Target, PTS EIIA type-2 domain-containing protein: MENSVVIITVNFITFNSVHLKKFIFDGVVFGTLNDFSQKNKIGFFPYYYLSYAEEPDYKEYFITVLLIINEEKDILDKISFQTLCDELKNYLKVLLTSKKINVGIVNSLFVKHELSNY

Starting minibinder: SISERVKEDFLRRLREVESVEDMYEFAKRELRKALEYLTLDEAFDLLAEIIKILLDRIKNSKEAQDKLAENINAMNRIIMRYFVRKNR

Folding the sequences together gives this model.
Amino acid sequence: MENSVVIITVNFITFNSVHLKKFIFDGVVFGTLNDFSQKNKIGFFPYYYLSYAEEPDYKEYFITVLLIINEEKDILDKISFQTLCDELKNYLKVLLTSKKINVGIVNSLFVKHELSNY
Amino acid sequence: SISERVKEDFLRRLREVESVEDMYEFAKRELRKALEYLTLDEAFDLLAEIIKILLDRIKNSKEAQDKLAENINAMNRIIMRYFVRKNR
Repeated sequence: MENSVVIITVNFITFNSVHLKKFIFDGVVFGTLNDFSQKNKIGFFPYYYLSYAEEPDYKEYFITVLLIINEEKDILDKISFQTLCDELKNYLKVLLTSKKINVGIVNSLFVKHELSNY
Repeated sequence: SISERVKEDFLRRLREVESVEDMYEFAKRELRKALEYLTLDEAFDLLAEIIKILLDRIKNSKEAQDKLAENINAMNRIIMRYFVRKNR
């Protein structure tokens, strides 16, 4: 058993004047995480942070997900956290498009790191 | 290269900071200065290394891990706003 941390950031720009409230993202983020947990039979402690910046003609949204995972290394090595990153990005984009929100620039960062044990 | 020296100096100085709170402020402040020497990909490579250093310092503190997520979010925002504005 080893403690590992997975960090996923997702960034996007909207061109509508409507400010997107946090609850819109909560459902997609935690729904995606729960689905991933069930599919891969893995538990984790999730942390999630959302911030934004407003410009005259667009708004930027910045999402950070941090997962604390205690699992066997060989189990973790079989799980594609890049897939989780891609799913989160895609589900957010689909949700926003379904609400007729014009979305640009979507990128993500994925970091996996083993914590030292004492 | 200039970018490698910038990243190496950044990380060396970050490791020398005494408190986690000061590490957050150092990282945000110095990241703003470093970005003019970095590509977008190099900036995210640097961010990944910053995250690893912070994780090793914080370890299993649940409260510190939540604050880590907020500060990673802030650093990611700094990078993205710099490169979005630069490419306009």

All structures and outcomes here are computed by a prediction model, not measured.

The first variant puts leucine in place of binder Lys52 and methionine in place of Leu68. It ranks far lower than the starting design, which remains the incumbent. Lys52 lies against target Val111 and His113, and binder Leu68 against target Leu66. The variant cannot be docked reliably, and neither substitution can be singled out.

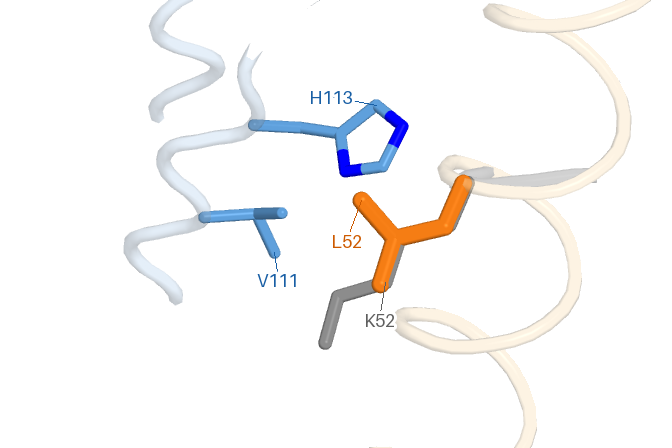
Leucine (orange) in place of binder Lys52 (gray), overlaid on the incumbent's pose, with target Val111 and His113 (blue). Dashes in these pictures mark polar contacts in a single prediction; the description keeps to bonds found in a majority of the models.

With glutamine in place of binder Asn76, predicted affinity falls sharply. Asn76 rests on target Thr9 and hydrogen-bonds to target Asn11, whereas the variant has no dependable placement. Glutamine keeps the amide but adds a methylene, so side-chain length probably matters here.

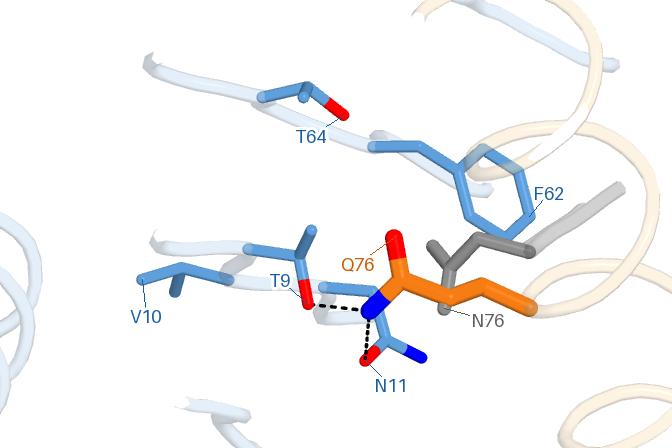
Glutamine in place of binder Asn76, with target Thr9, Asn11 and Phe62.

Serine in place of binder Ala69, with leucine in place of Arg85, underperforms badly in silico. Ala69 touches target Leu66, and binder Arg85 forms a salt bridge with target Glu55. Adding a hydroxyl at a nonpolar contact or removing the charge could each hurt, but the modelled complex is too uncertain to say.

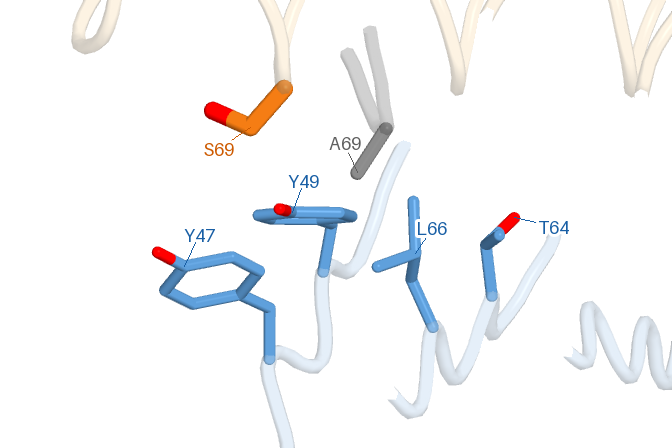
Serine in place of binder Ala69, with target Tyr49 and Leu66.

Leucine in place of binder Gln65 and aspartate in place of Asn73 together rank higher, and both carry forward. Gln65 meets only target Ile68, while leucine also reaches target Tyr47 and Leu66, plausibly suiting this hydrophobic patch. Aspartate keeps the hydrogen bond to target Thr64 but loses those to target Ser51 and the backbone of Tyr49 and Phe62. The contacts suggest a gain from packing, though neither substitution is tested alone.

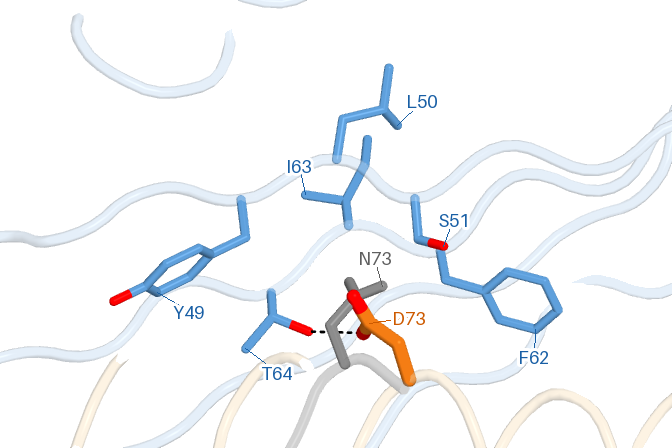
Aspartate in place of binder Asn73, with target Tyr49, Ser51, Phe62 and Thr64.

Alanine in place of binder Ile72, with tyrosine in place of Asn76, is expected to reduce affinity greatly. In the new incumbent, Ile72 covers target Ile7, while binder Asn76 hydrogen-bonds to target Asn11 and leans on target Phe62. No trustworthy pose emerges. Tyrosine may be too large, as glutamine seems to be, and alanine may leave the target's isoleucine uncovered.

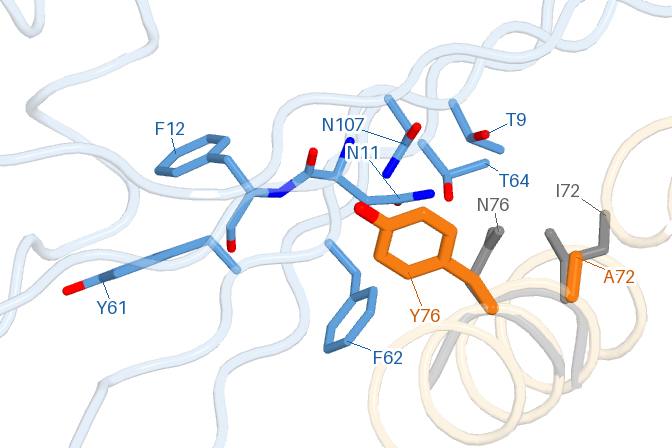
Tyrosine in place of binder Asn76 and alanine in place of Ile72, overlaid on the incumbent's pose, with target Thr9, Asn11 and Phe62.

A variant with arginine in place of binder Lys62 and glycine in place of Leu65 is inferior by the score. Lys62 lies along target Tyr47; arginine instead makes a backbone hydrogen bond with that residue and touches target Phe45. Glycine gives up nearly all of leucine's packing on target Tyr47, Leu66 and Ile68, which seems the likelier cost.

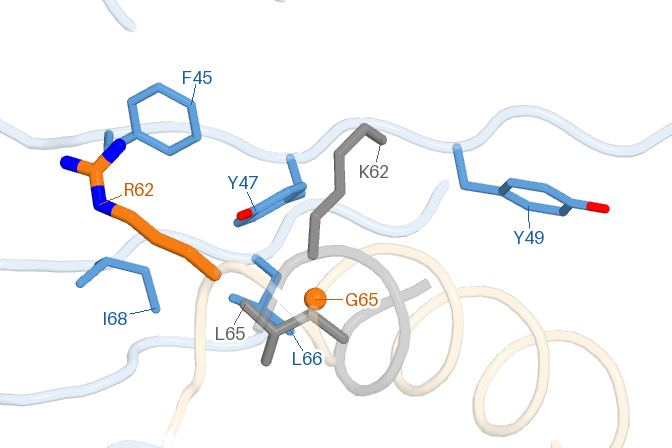
Glycine in place of binder Leu65 and arginine in place of Lys62, with target Phe45, Tyr47, Leu66 and Ile68.

With glutamine in place of binder Met80 and alanine in place of Val84, the design ranks much lower. Met80 spreads across target Asn11, Phe12, Phe62 and Ile105, and binder Val84 meets target Tyr58. Both substitutions remove nonpolar surface, which may be why the model cannot place the variant with confidence.

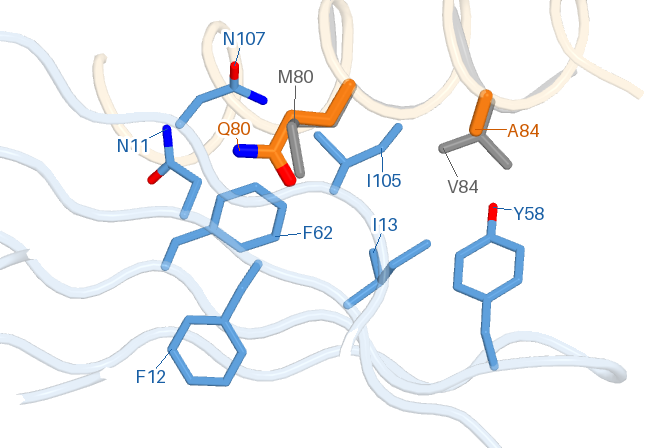
Glutamine in place of binder Met80 and alanine in place of Val84, overlaid on the incumbent's pose, with target Phe12, Tyr58, Phe62 and Ile105.

Arginine in place of binder Met80, on its own, makes predicted affinity fall steeply. There is no reliable pose to inspect. Methionine's neighbours include target Phe12, Phe62 and Ile105, and taken with the glutamine variant, the result suggests that this site tolerates polar side chains poorly.

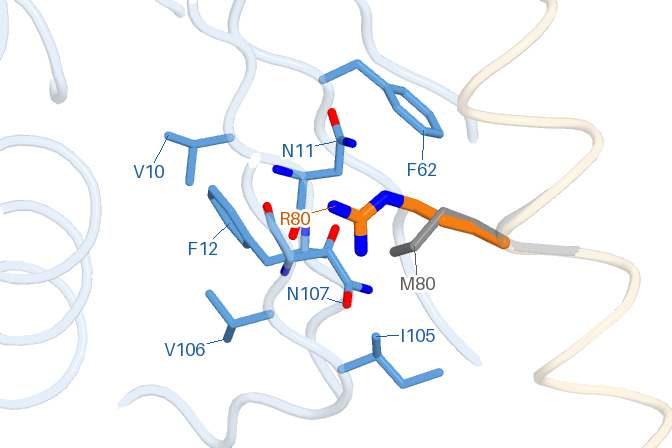
Arginine in place of binder Met80, overlaid on the incumbent's pose, with target Asn11, Phe12, Phe62 and Ile105.

Alanine in place of binder Asp56, combined with tyrosine in place of Val84, is far inferior by the score. Aspartate hydrogen-bonds to target His113, which alanine hardly reaches. Tyrosine trades valine's contact with target Tyr58 for target Ile13 and Phe15. The lost bond, the bulky ring or both could be responsible.

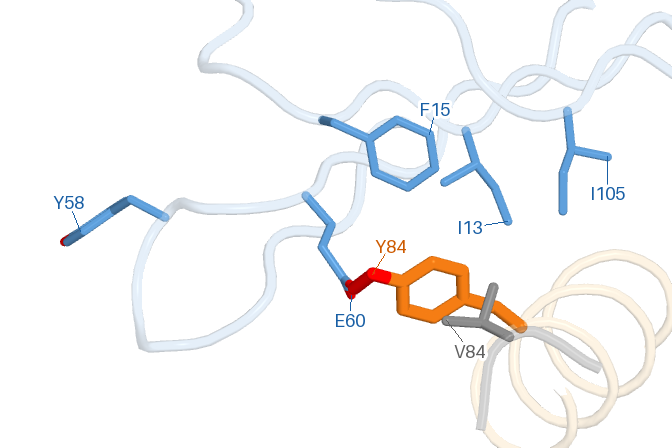
Tyrosine in place of binder Val84, with target Ile13, Phe15 and Tyr58.

The next variant has methionine in place of binder Leu55 and arginine in place of Lys62. It underperforms heavily in silico. Methionine keeps leucine's contacts with target Val5, Ile7 and His113, and arginine stays on target Tyr47. Elsewhere, binder Asp73 leaves target Phe62 and binder Phe44 regains target Leu109. These small differences do not explain so large a drop.

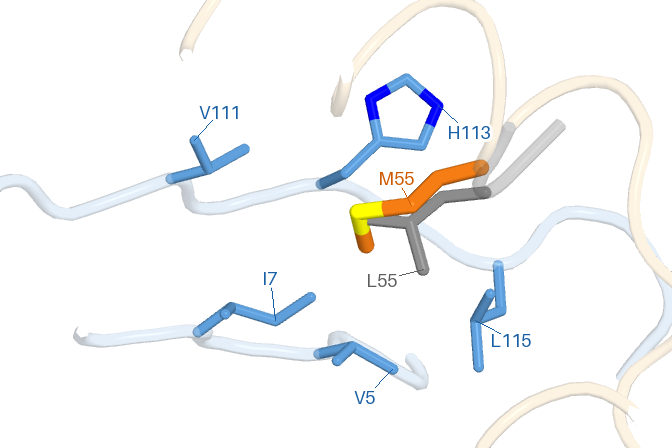
Methionine in place of binder Leu55, with target Val5, Ile7 and His113.

Glutamate in place of binder Ile51, alongside tyrosine in place of Lys62, ranks far lower. Ile51 sits on target Val111 and binder Lys62 on target Tyr47, but the variant's position is uncertain. A carboxylate against valine is probably unfavorable, though the tyrosine may contribute.

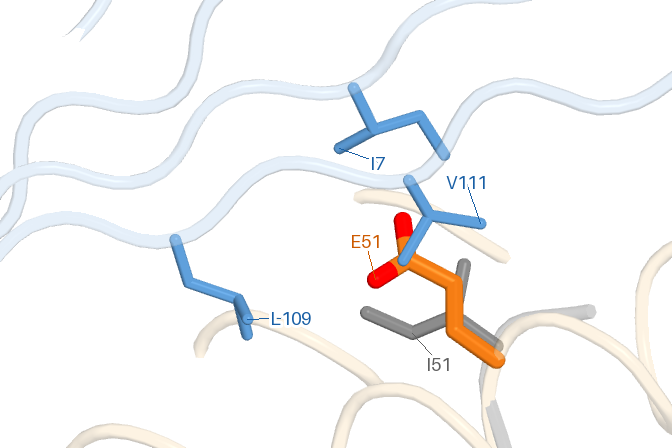
Glutamate in place of binder Ile51, with target Ile7, Leu109 and Val111.

Histidine in place of binder Lys52 is expected to enhance affinity, and it joins the incumbent. Like lysine, it lies against target Val111 and His113, but it adds a hydrogen bond to the latter. A ring that both packs and bonds is the likely advantage; the leucine tried here earlier has no polar group to offer.

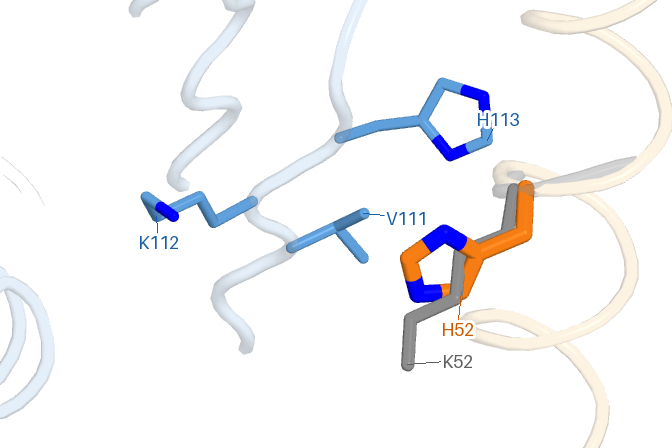
Histidine in place of binder Lys52, with target Val111, Lys112 and His113.

With isoleucine in place of binder Leu55, predicted affinity falls a long way. In the current incumbent, leucine touches target Ile7 and His113. Isoleucine keeps the latter but exchanges Ile7 for target Val5 and Leu115, while binder Asn60 loses contact with that leucine. Branching nearer the backbone may fit poorly, and the methionine variant is also consistent with a need for leucine's shape.

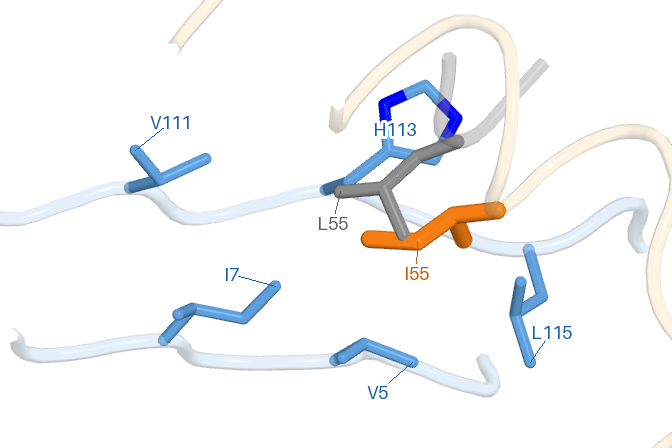
Isoleucine in place of binder Leu55, with target Val5, Ile7, His113 and Leu115.

Valine in place of binder Lys62 plus isoleucine in place of Arg77 is greatly inferior by the score. Valine only grazes target Tyr47, where lysine packs, while isoleucine retains arginine's contacts with target Ala53 and Phe62. Binder Asn76 also loses target Asn11, and binder Leu55 loses target Ile7, so part of the cost may be indirect.

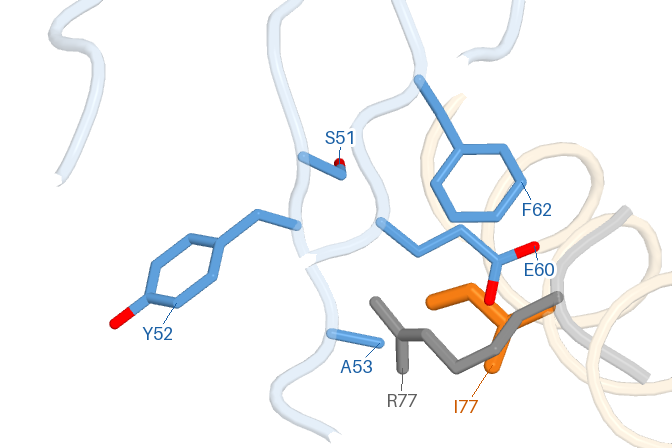
Isoleucine in place of binder Arg77, with target Ala53, Glu60 and Phe62.

Glycine in place of binder Arg77 ranks about level with the incumbent and is not kept. Arginine's packing on target Ala53 and Phe62 all but vanishes, so that side chain appears dispensable. The previous drop therefore more likely reflects the valine, or isoleucine's own shape, than the missing arginine.

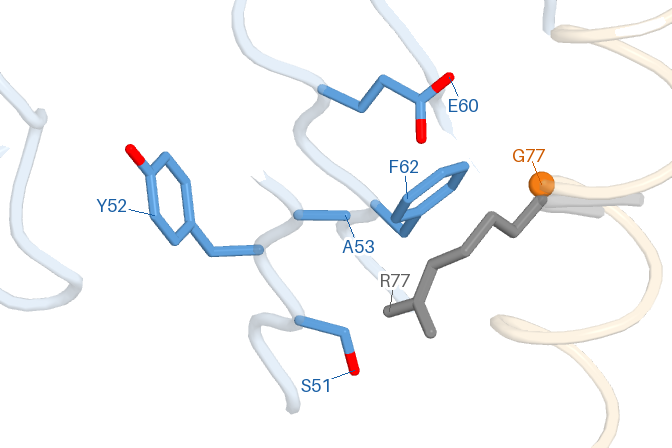
Glycine in place of binder Arg77, with target Ala53, Glu60 and Phe62.

Glycine in place of binder Ala48, with tyrosine in place of Leu65, outperforms the incumbent in silico, and both are kept. Binder position 48 merely brushes target Leu109 and Val111 either way. Leucine at this stage contacts target Leu66 and Ile68; tyrosine holds both and adds target Val5 and Tyr47. The ring's wider coverage is a plausible explanation, although glycine's share is not isolated.

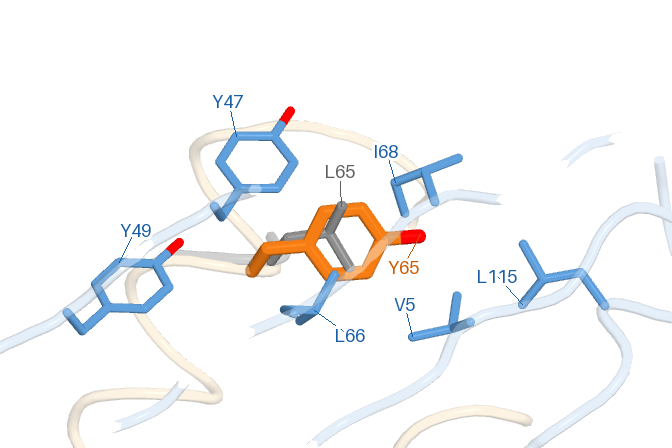
Tyrosine in place of binder Leu65, with target Val5, Tyr47, Leu66 and Ile68.

Alanine in place of binder Leu40 and serine in place of Arg81 together rank much lower. Leu40 scarcely reaches target Asn107, and alanine makes no lasting contact. Binder Arg81 forms salt bridges with target Glu55 and Glu60, whereas serine only touches target Phe62. The binder shifts, and its Tyr65 loses target Tyr47 and Leu66. Lost charge pairing is a likely cause, though Leu40 might also support the binder's fold.

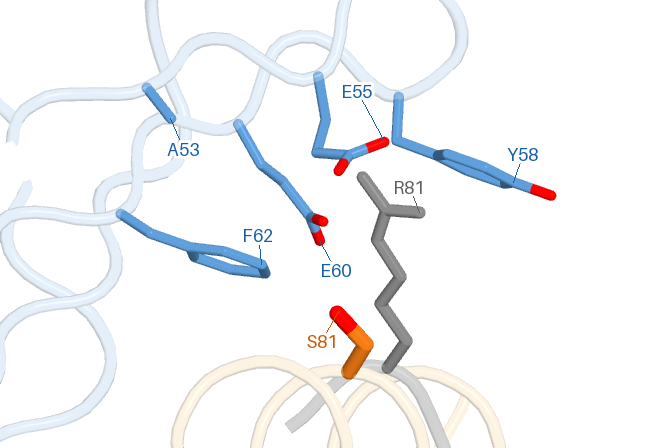
Serine in place of binder Arg81, with target Glu55, Glu60 and Phe62.

The best design overall: SISERVKEDFLRRLREVESVEDMYEFAKRELRKALEYLTLDEAFDLLGEIIHILLDRIKNSKEAYDKLAENIDAMNRIIMRYFVRKNR

It differs from the start at Gly48, His52, Tyr65 and Asp73, ranks far higher, and has a confidently predicted interface.

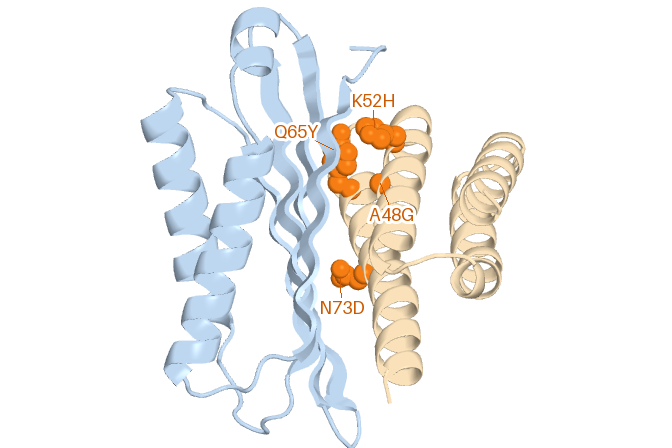
The final complex, with the target pale blue, the binder pale orange and side chains that differ from the start as orange spheres.

The predictions favor a binder whose third and fourth helices cover the target's strands with closely fitted nonpolar side chains. On the binder, that means Ile51 on target Val111, Leu55 on target Val5, Ile7 and His113, Ile72 on target Ile7, and Met80 by target Ile105. Binder position 65 appears to suit a large side chain, with tyrosine spanning target Val5, Tyr47, Leu66 and Ile68.

The favored polar contacts join binder His52 and Asp56 to target His113, binder Asp73 to target Ser51 and Thr64, binder Asn76 to target Asn11, and binder Arg81 to target Glu55 and Glu60. The preferences are clearest at binder positions 52, 55, 76 and 80, where single substitutions change the outcome; the others rest on paired changes.

Binder Arg77 can lose its side chain at little predicted cost. The models argue against enlarging the binder's Asn76, reshaping Leu55 or putting a charge at position 80, and, less directly, against a charge at 51 or trimming its side chains at 56, 65, 72 and 81.